# Tracing mutations in a minibinder against a barstar domain protein

The target was a barstar (barnase inhibitor) domain-containing protein from Actinomycetes.

Target sequence: MDIDHHGAAAVRTGVQRGHRAFSEPVSDPRAGYSAVMTNSKLTVDLRGRRIETLDDFWDAVTEPCGLPEWFGRNLDAWSDTIHTRGISEEIDRHDILVVHVEHRGLFDKNHHEGQILADIFDGDQNQLVVHVGA

Starting minibinder sequence: RLMRRLRRDFRADPEFGRRFFRVLYAAQEEEPGPSRREIAEAIAEELGFDLEEVLELDEDDPRYERFREAFRRRLETLLERVLRRLRRRR

Predicted structure:
């Protein structure tokens, strides 16, 4: 299982709530600011966290992904967030989302809901990296 | 299909995206809540459109433009009406 965990070292403080989100142009990065930030990547490293249920996963990603209080806390809402966009300013500022998790708990192969969640990541712009033992 | 079309609009106007999803999730808070299709159909009906017809229009079509503009302008009013109507049917 070859896994890219580059850039996952820093735990972000929770005060990164898009302080300047709408004072700058929020148009397509391609529209007036063409591709200057190619391969912009948000890395969310959840290794070391005890994630046994979907609720545990929502709790774990809320701060690093800047999810609003009204986030739907379900699989459809996650798909909306990473594919449709328009929910999280932090995710939307990046081209690529990479989430690192351990191969246990929710992400054990025998866990049905964990498999559904993993399938929502597309392996391209939205990657889930499942680490097998450190 | 509709969500994929909205992606471009939400990138151009993130505040609209947040309002839209806040509305959608509030409508789905009850379990079992209305489906996304039921909500979309109710919104189109309130605006005087047929959802299936709207989904077949090109993004450049003047009719789609009118639908989008009406939807943006009336979003909060539509939320209240749609939620009230769907709750009564349950």
């Amino acid at each position: 299982m070859d896994i890219d965990h580059h850039g996952a070292a820093a735990v972000r403080t929770g005060v990164q709530r898009g302080h300047r989100a709408f004072s700058e142009p929020v148009s397509d990065p391609r529209a007036g600011y063409s591709a200057v930030m190619t391969n912009s990547k948000l890395t969310v490293d959840l290794r070391g966290r005890r994630i046994e249920t979907l609720d545990d996963f929502w709790d774990a990603v809320t701060e690093p992904c800047g999810l609003p209080e009204w986030f739907g806390r379900n699989l459809d809402a996650w798909s909306d967030t990473i594919h449709t966009r328009g929910i999280s300013e932090e995710i939307d500022r990046h081209d690529i989302l990479v989430v690192h998790v351990e191969h246990r708990g929710l992400f054990d192969k025998n866990h049905h809901e964990g498999q559904i969640l993993a399938d929502i990541f597309d392996g391209d712009q939205n990657q889930l990296v499942v680490h097998v033992g450190a | 299909r509709l969500m994929r079309r909205l992606r471009r609009d939400f990138r151009a106007d993130p505040e609209f995206g947040r309002r839209f999803f806040r509305v959608l999730y509030a409508a789905q808070e009850e379990e079992p809540g209305p489906s996304r299709r039921e909500i979309a159909e109710a919104i189109a009906e309130e605006l005087g459109f047929d959802l299936e017809e709207v989904l077949e229009l090109d993004e450049d079509d003047p009719r789609y433009e009118r639908f989008r503009e009406a939807f943006r302008r009336r979003l909060e009013t539509l939320l209240e009406r749609v939620l009230r109507r769907l709750r009564r049917r349950r």

Every structure and effect described here came from a computational prediction, and none was confirmed by experiment.

## 1. L6F and L75F

The binder mutations L6F and L75F were together predicted to be beneficial. Position 6 in helix 1 and position 75 in helix 5 made no consistent contact with the target as either leucine or phenylalanine, so the contacts did not explain the gain. The larger rings may have improved the binder's own packing. This variant became the current lead.

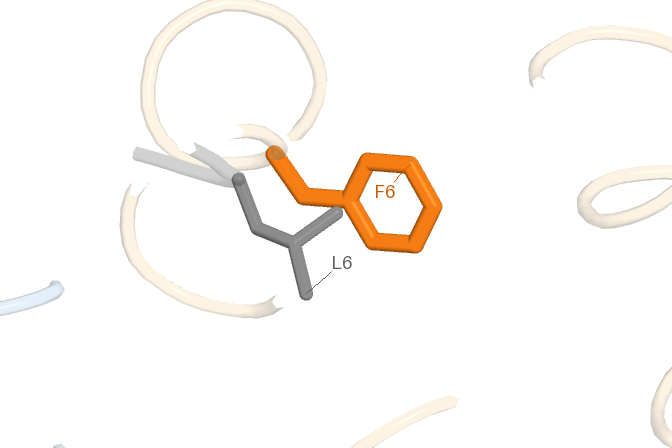
Binder mutation L6F, with the old side chain gray and the new one orange; target residues, blue in close-ups, were too distant to draw. Throughout, dashed lines are the polar contacts of just the one model drawn; some don't hold up in repeat predictions, and the text doesn't count them.

## 2. R7M and Y25F

Combining R7M with Y25F was predicted to be strongly deleterious, and the binder could no longer be placed reliably. In helix 1, R7 had hydrogen-bonded to the backbone of target H83 and rested against T84. In helix 2, Y25 had nestled among target W70, F71, G72, A77 and I87 while hydrogen-bonding to D80. Both replacements removed hydrogen-bonding groups, and either loss could have been responsible.

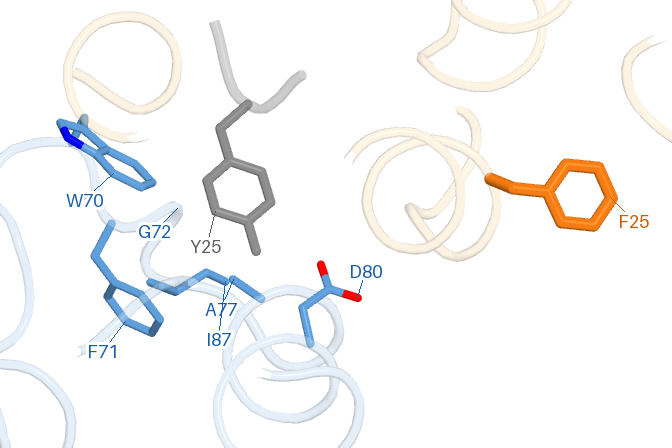
Y25F overlaid on the earlier pose, with target W70, F71, G72, A77, D80 and I87.

## 3. F16L

The F16L variant was predicted to bind more tightly and became the current lead. Neither side chain at this helix 2 position held a contact with the target, but helix 1 gained some: binder M3 made a backbone hydrogen bond to target T84, and binder R4 hydrogen-bonded to target S79 and lay against H83. The smaller leucine may have let helix 1 settle more favorably.

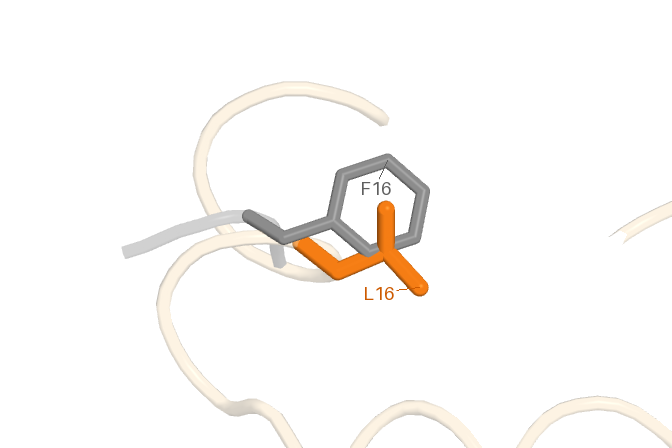
F16L, with no target residue near enough to draw.

## 4. R74F

R74F was predicted to be neutral and was not kept. This helix 5 position had no regular partner on the target before or after, which probably explains why trading a positive charge for an aromatic ring mattered so little.

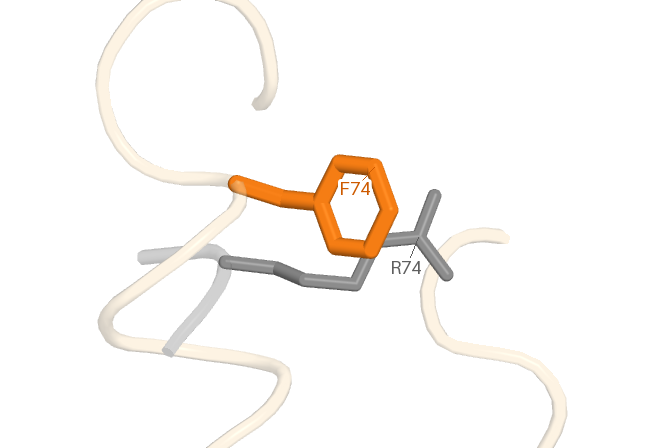
R74F, with the old binder overlaid on the new pose and no target residue in range.

## 5. R4E and F21K

With R4E and F21K, the design was predicted to bind far more weakly, and no dependable arrangement emerged. Binder R4 had engaged target S79, H83 and T84, while binder F21 had sat against target W70, D80, T84 and I87. Lysine probably suited that partly nonpolar patch poorly, since burying a charge is costly, but the charge reversal at position 4 could also have contributed.

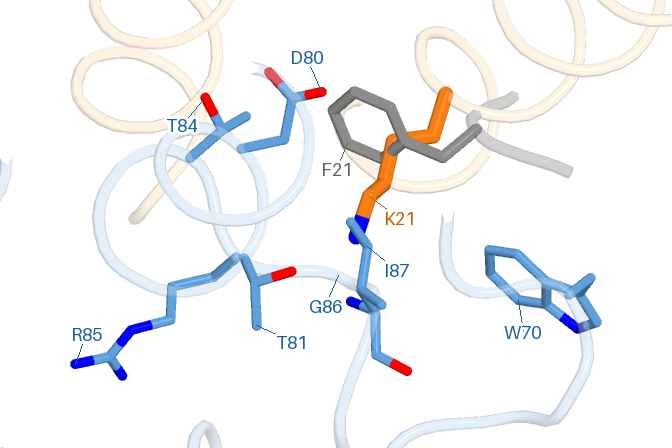
F21K overlaid on the earlier pose, near target residues including W70, D80, T84 and I87.

## 6. F10Q and P14S

F10Q with P14S was predicted to be highly deleterious, leaving the binder's placement uncertain. F10 in helix 1 had leaned on target T84, and P14 in helix 2 had just grazed target G86. The polar glutamine may have weakened nonpolar packing, while serine may have loosened a backbone that proline had restrained.

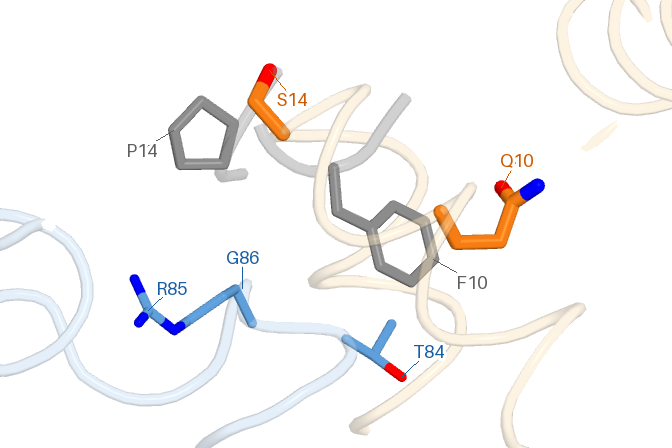
F10Q and P14S overlaid on the earlier pose, beside target T84, R85 and G86.

## 7. R4L and F10Y

The variant carrying R4L and F10Y was predicted to bind much more weakly. Binder L4 still lay against target H83 and T84, but R4's hydrogen bonds to S79 and T84 were gone. Binder Y10 touched target T84 as phenylalanine had.

The backbone hydrogen bond from binder M3 to target T84 also vanished, as did a salt bridge between binder R18 and target E89. Packing alone apparently could not replace these polar interactions, although neither mutation was tested separately.

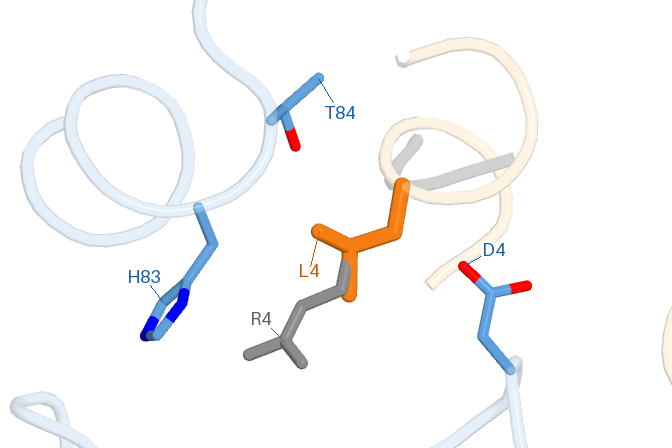
R4L with target D4, H83 and T84, the old binder overlaid on the new pose.

## 8. R22M and Y25F

Pairing R22M with Y25F in helix 2 was predicted to be strongly deleterious and gave no trustworthy complex. Binder R22 had rested on target W70, a favorable type of pairing between a cation and an aromatic ring. Y25F again removed the hydroxyl available to target D80. Its recurrence suggested that this hydrogen bond mattered, though an arginine was also lost each time.

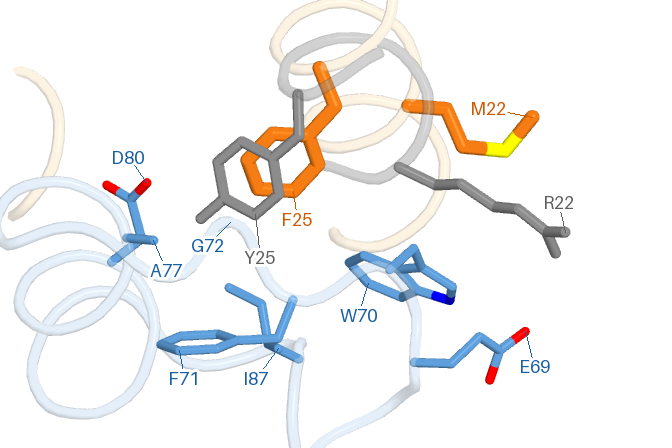
Y25F and R22M overlaid on the earlier pose, with target residues including W70, A77, D80 and I87.

## 9. F21S

F21S alone was predicted to be severely deleterious, and the binder had no well-defined position. Serine is small and polar, so it probably left uncovered the surface across target W70, D80, T84 and I87 that the phenyl ring had occupied. Here the loss could be assigned to binder position 21 itself.

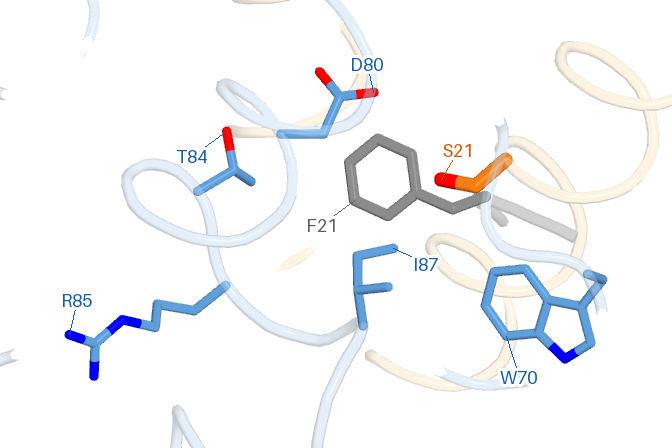
F21S among target W70, D80, T84, R85 and I87.

## 10. F21V

The F21V variant was predicted to bind far more weakly, again without a reliable placement. Valine kept the position nonpolar, but its short, branched side chain probably could not span from target W70 to T84, and it is also less suited to a helix. Hydrophobicity alone appeared insufficient.

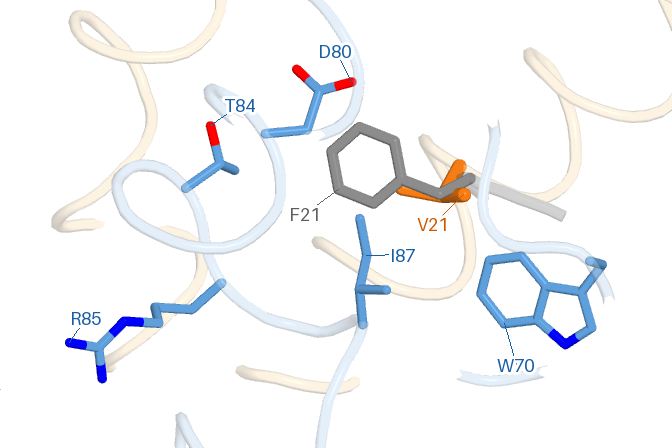
F21V overlaid on the earlier pose, with target W70, D80, T84, R85 and I87.

## 11. M3V and F10I

Together, M3V and F10I were predicted to be deleterious. Binder V3 only brushed target T84, where M3 had made a backbone hydrogen bond, and binder I10 skimmed target T84, R85 and G86 in place of F10's firmer contact with T84. Binder R4 also lost its hold on target S79, H83 and T84. One or both beta-branched residues may have disturbed how helix 1 sat.

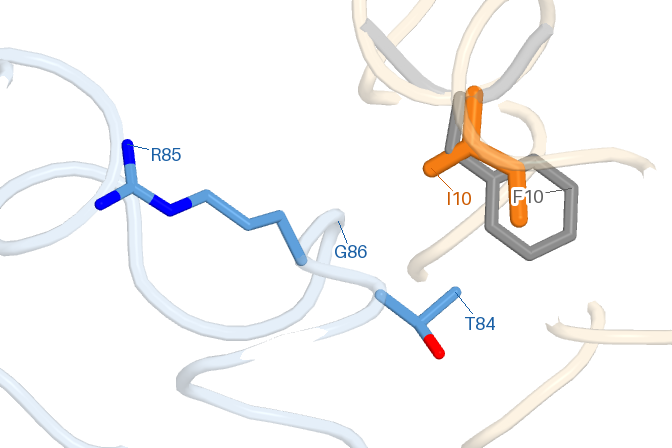
F10I beside target T84, R85 and G86.

## 12. D9H and A12P

D9H with A12P was predicted to be strongly beneficial, and the variant became the current lead. Neither position 9 in helix 1 nor position 12 in the following loop consistently touched the target, before or after. Elsewhere, binder R18 gained packing against target I87, which seemed too little to explain so large an effect. Proline may have stiffened the loop, or removing aspartate's charge may have helped near an acidic target surface.

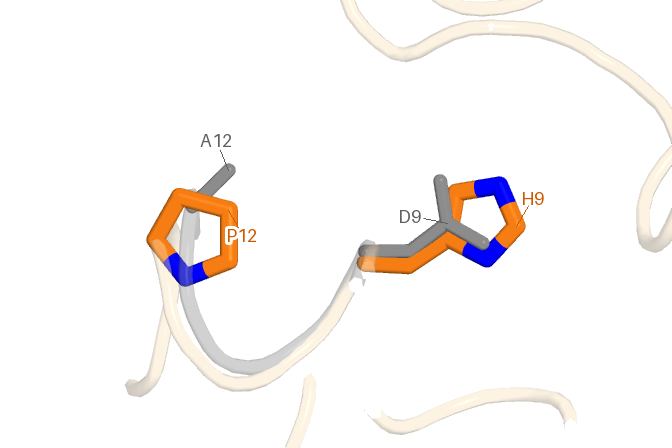
D9H and A12P, with no target residue close enough to show.

## 13. R18T and F21Y

The combination of R18T and F21Y was predicted to bind much more weakly, with no clear docking arrangement. R18 in helix 2 had lain along target W70 and I87 and shared a backbone-to-backbone hydrogen bond with target G86. Threonine probably lacked the reach for that packing, while tyrosine's extra hydroxyl may have crowded the site that binder F21 had filled.

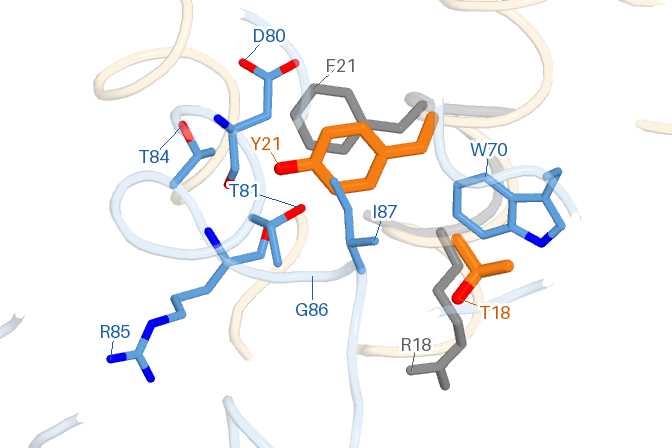
F21Y and R18T overlaid on the earlier pose, with target residues including W70, D80, T84, G86 and I87.

## 14. M3L and E29R

M3L plus E29R was predicted to be neutral, so the current lead was retained. Binder L3 preserved the hydrogen bond to target T84, consistent with a backbone interaction that did not require methionine. In helix 2, R29 lightly touched target W70 where E29 had made no lasting contact, with no evident benefit.

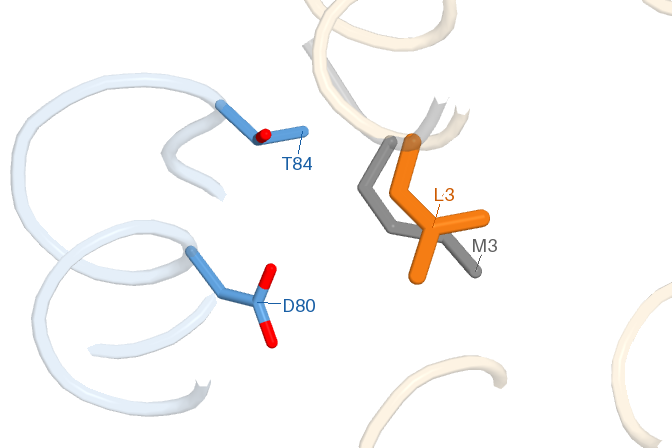
M3L near target D80 and T84.

## 15. R11N and Y25L

R11N together with Y25L was predicted to be highly deleterious, and the complex could not be modelled with confidence. R11 in helix 1 had formed a salt bridge with target D95 while lying against target R85 despite their like charges. Asparagine could not supply that bridge. Leucine lacked both the ring that binder Y25 had set against target W70 and its hydroxyl for D80, so either mutation could have been costly.

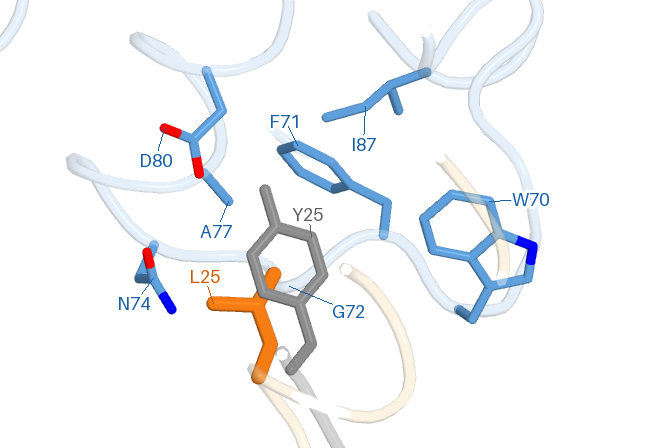
Y25L overlaid on the earlier pose, with target residues including W70, G72, A77, D80 and I87.

## 16. R4E and R36H

With R4E and R36H, the binder was predicted to bind far more weakly and found no convincing position. R36 in helix 3 had contacted target D76 and formed a salt bridge with D80. The shorter, mostly uncharged histidine probably served this acidic pair poorly. Glutamate may also have disrupted binder R4's contacts with target S79, H83 and T84.

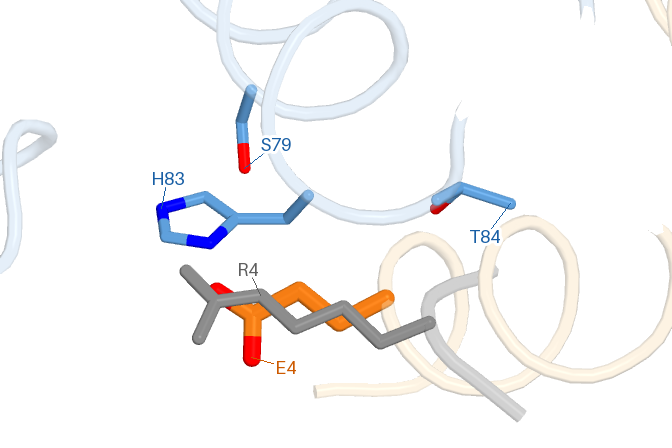
R4E overlaid on the earlier pose, with target S79, H83 and T84.

## 17. R11H and R22Y

The R11H and R22Y pair was predicted to be strongly deleterious. Binder H11 only grazed target T84 and R85, without the salt bridge to D95, whereas binder Y22 still lay against target W70. The binder shifted, and its R4 lost the backbone hydrogen bond to target T84. The missing salt bridge was a plausible cause, but the bulky tyrosine could also have driven the movement.

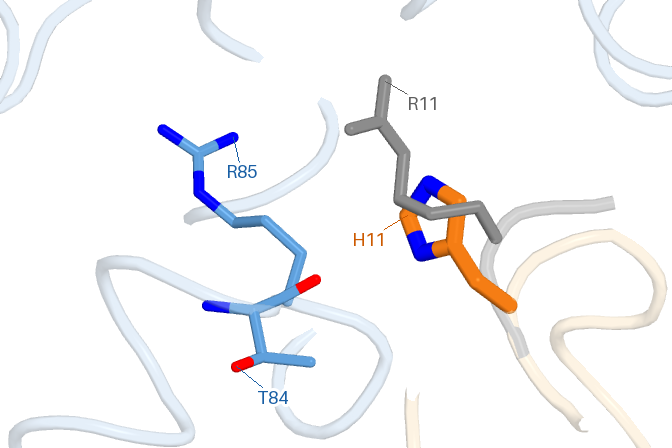
R11H with target T84 and R85, the old binder overlaid on the new pose.

## 18. F6Y and Y25K

The variant with F6Y and Y25K was predicted to bind much more weakly, and its placement was unresolved. Binder F6 had made only glancing contact with target T84, whereas binder Y25 had fitted against target W70, G72, A77 and I87 and hydrogen-bonded to D80. That made Y25K the likelier cause: lysine might pair with aspartate, but it offers no flat ring for packing.

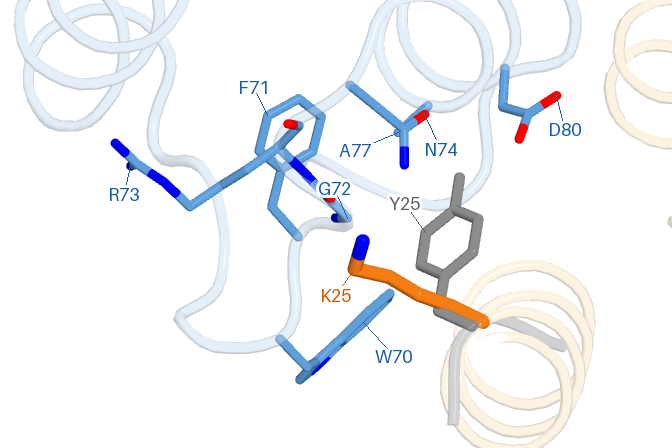
Y25K overlaid on the earlier pose, with target residues including W70, G72, A77 and D80.

## The final design and what the target wants

The best design was variant 12, which carried L6F, D9H, A12P, F16L and L75F. It was predicted to bind far more tightly than the starting design, with a confidently modelled interface.

Final sequence: RLMRRFRRHFRPDPELGRRFFRVLYAAQEEEPGPSRREIAEAIAEELGFDLEEVLELDEDDPRYERFREAFRRRFETLLERVLRRLRRRR

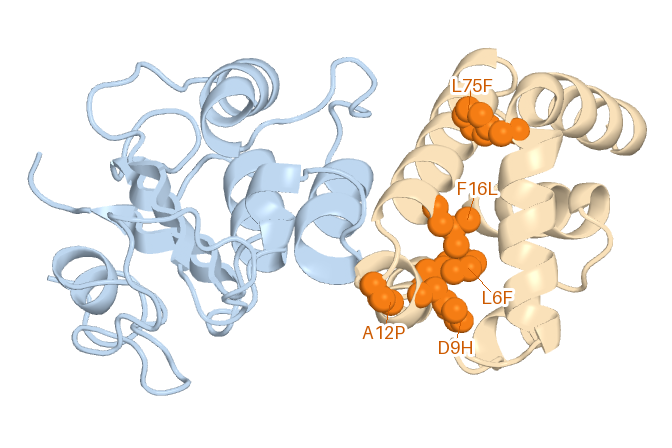
The final complex, with the target pale blue, the binder pale orange and side chains that differ from the start as orange spheres.

The predictions favored an aromatic center on binder helix 2, covering target W70 and I87. The evidence was clearest for phenylalanine at position 21, where serine and valine were each strongly deleterious alone. Tyrosine appeared preferable at position 25, supplying both a ring and a hydrogen bond to target D80, although it was only ever replaced alongside another residue.

Around that center, the predictions favored keeping long, positively charged arginines. Binder R18 and R22 lay against target W70, binder R36 and R11 paired with target D80 and D95 respectively, and binder R4 and R7 hydrogen-bonded within the target's S79 to T84 stretch. Binder F10 and the backbone at position 3 added to the hold on target T84. These preferences were inferred from paired mutations.

The changes to avoid, by these predictions, were shrinking or charging the central aromatics and removing the surrounding hydrogen bonds and salt bridges. All the gains came from positions that had no consistent target contact when mutated, so the predictions favored preserving the contact residues while adjusting the scaffold that presents them.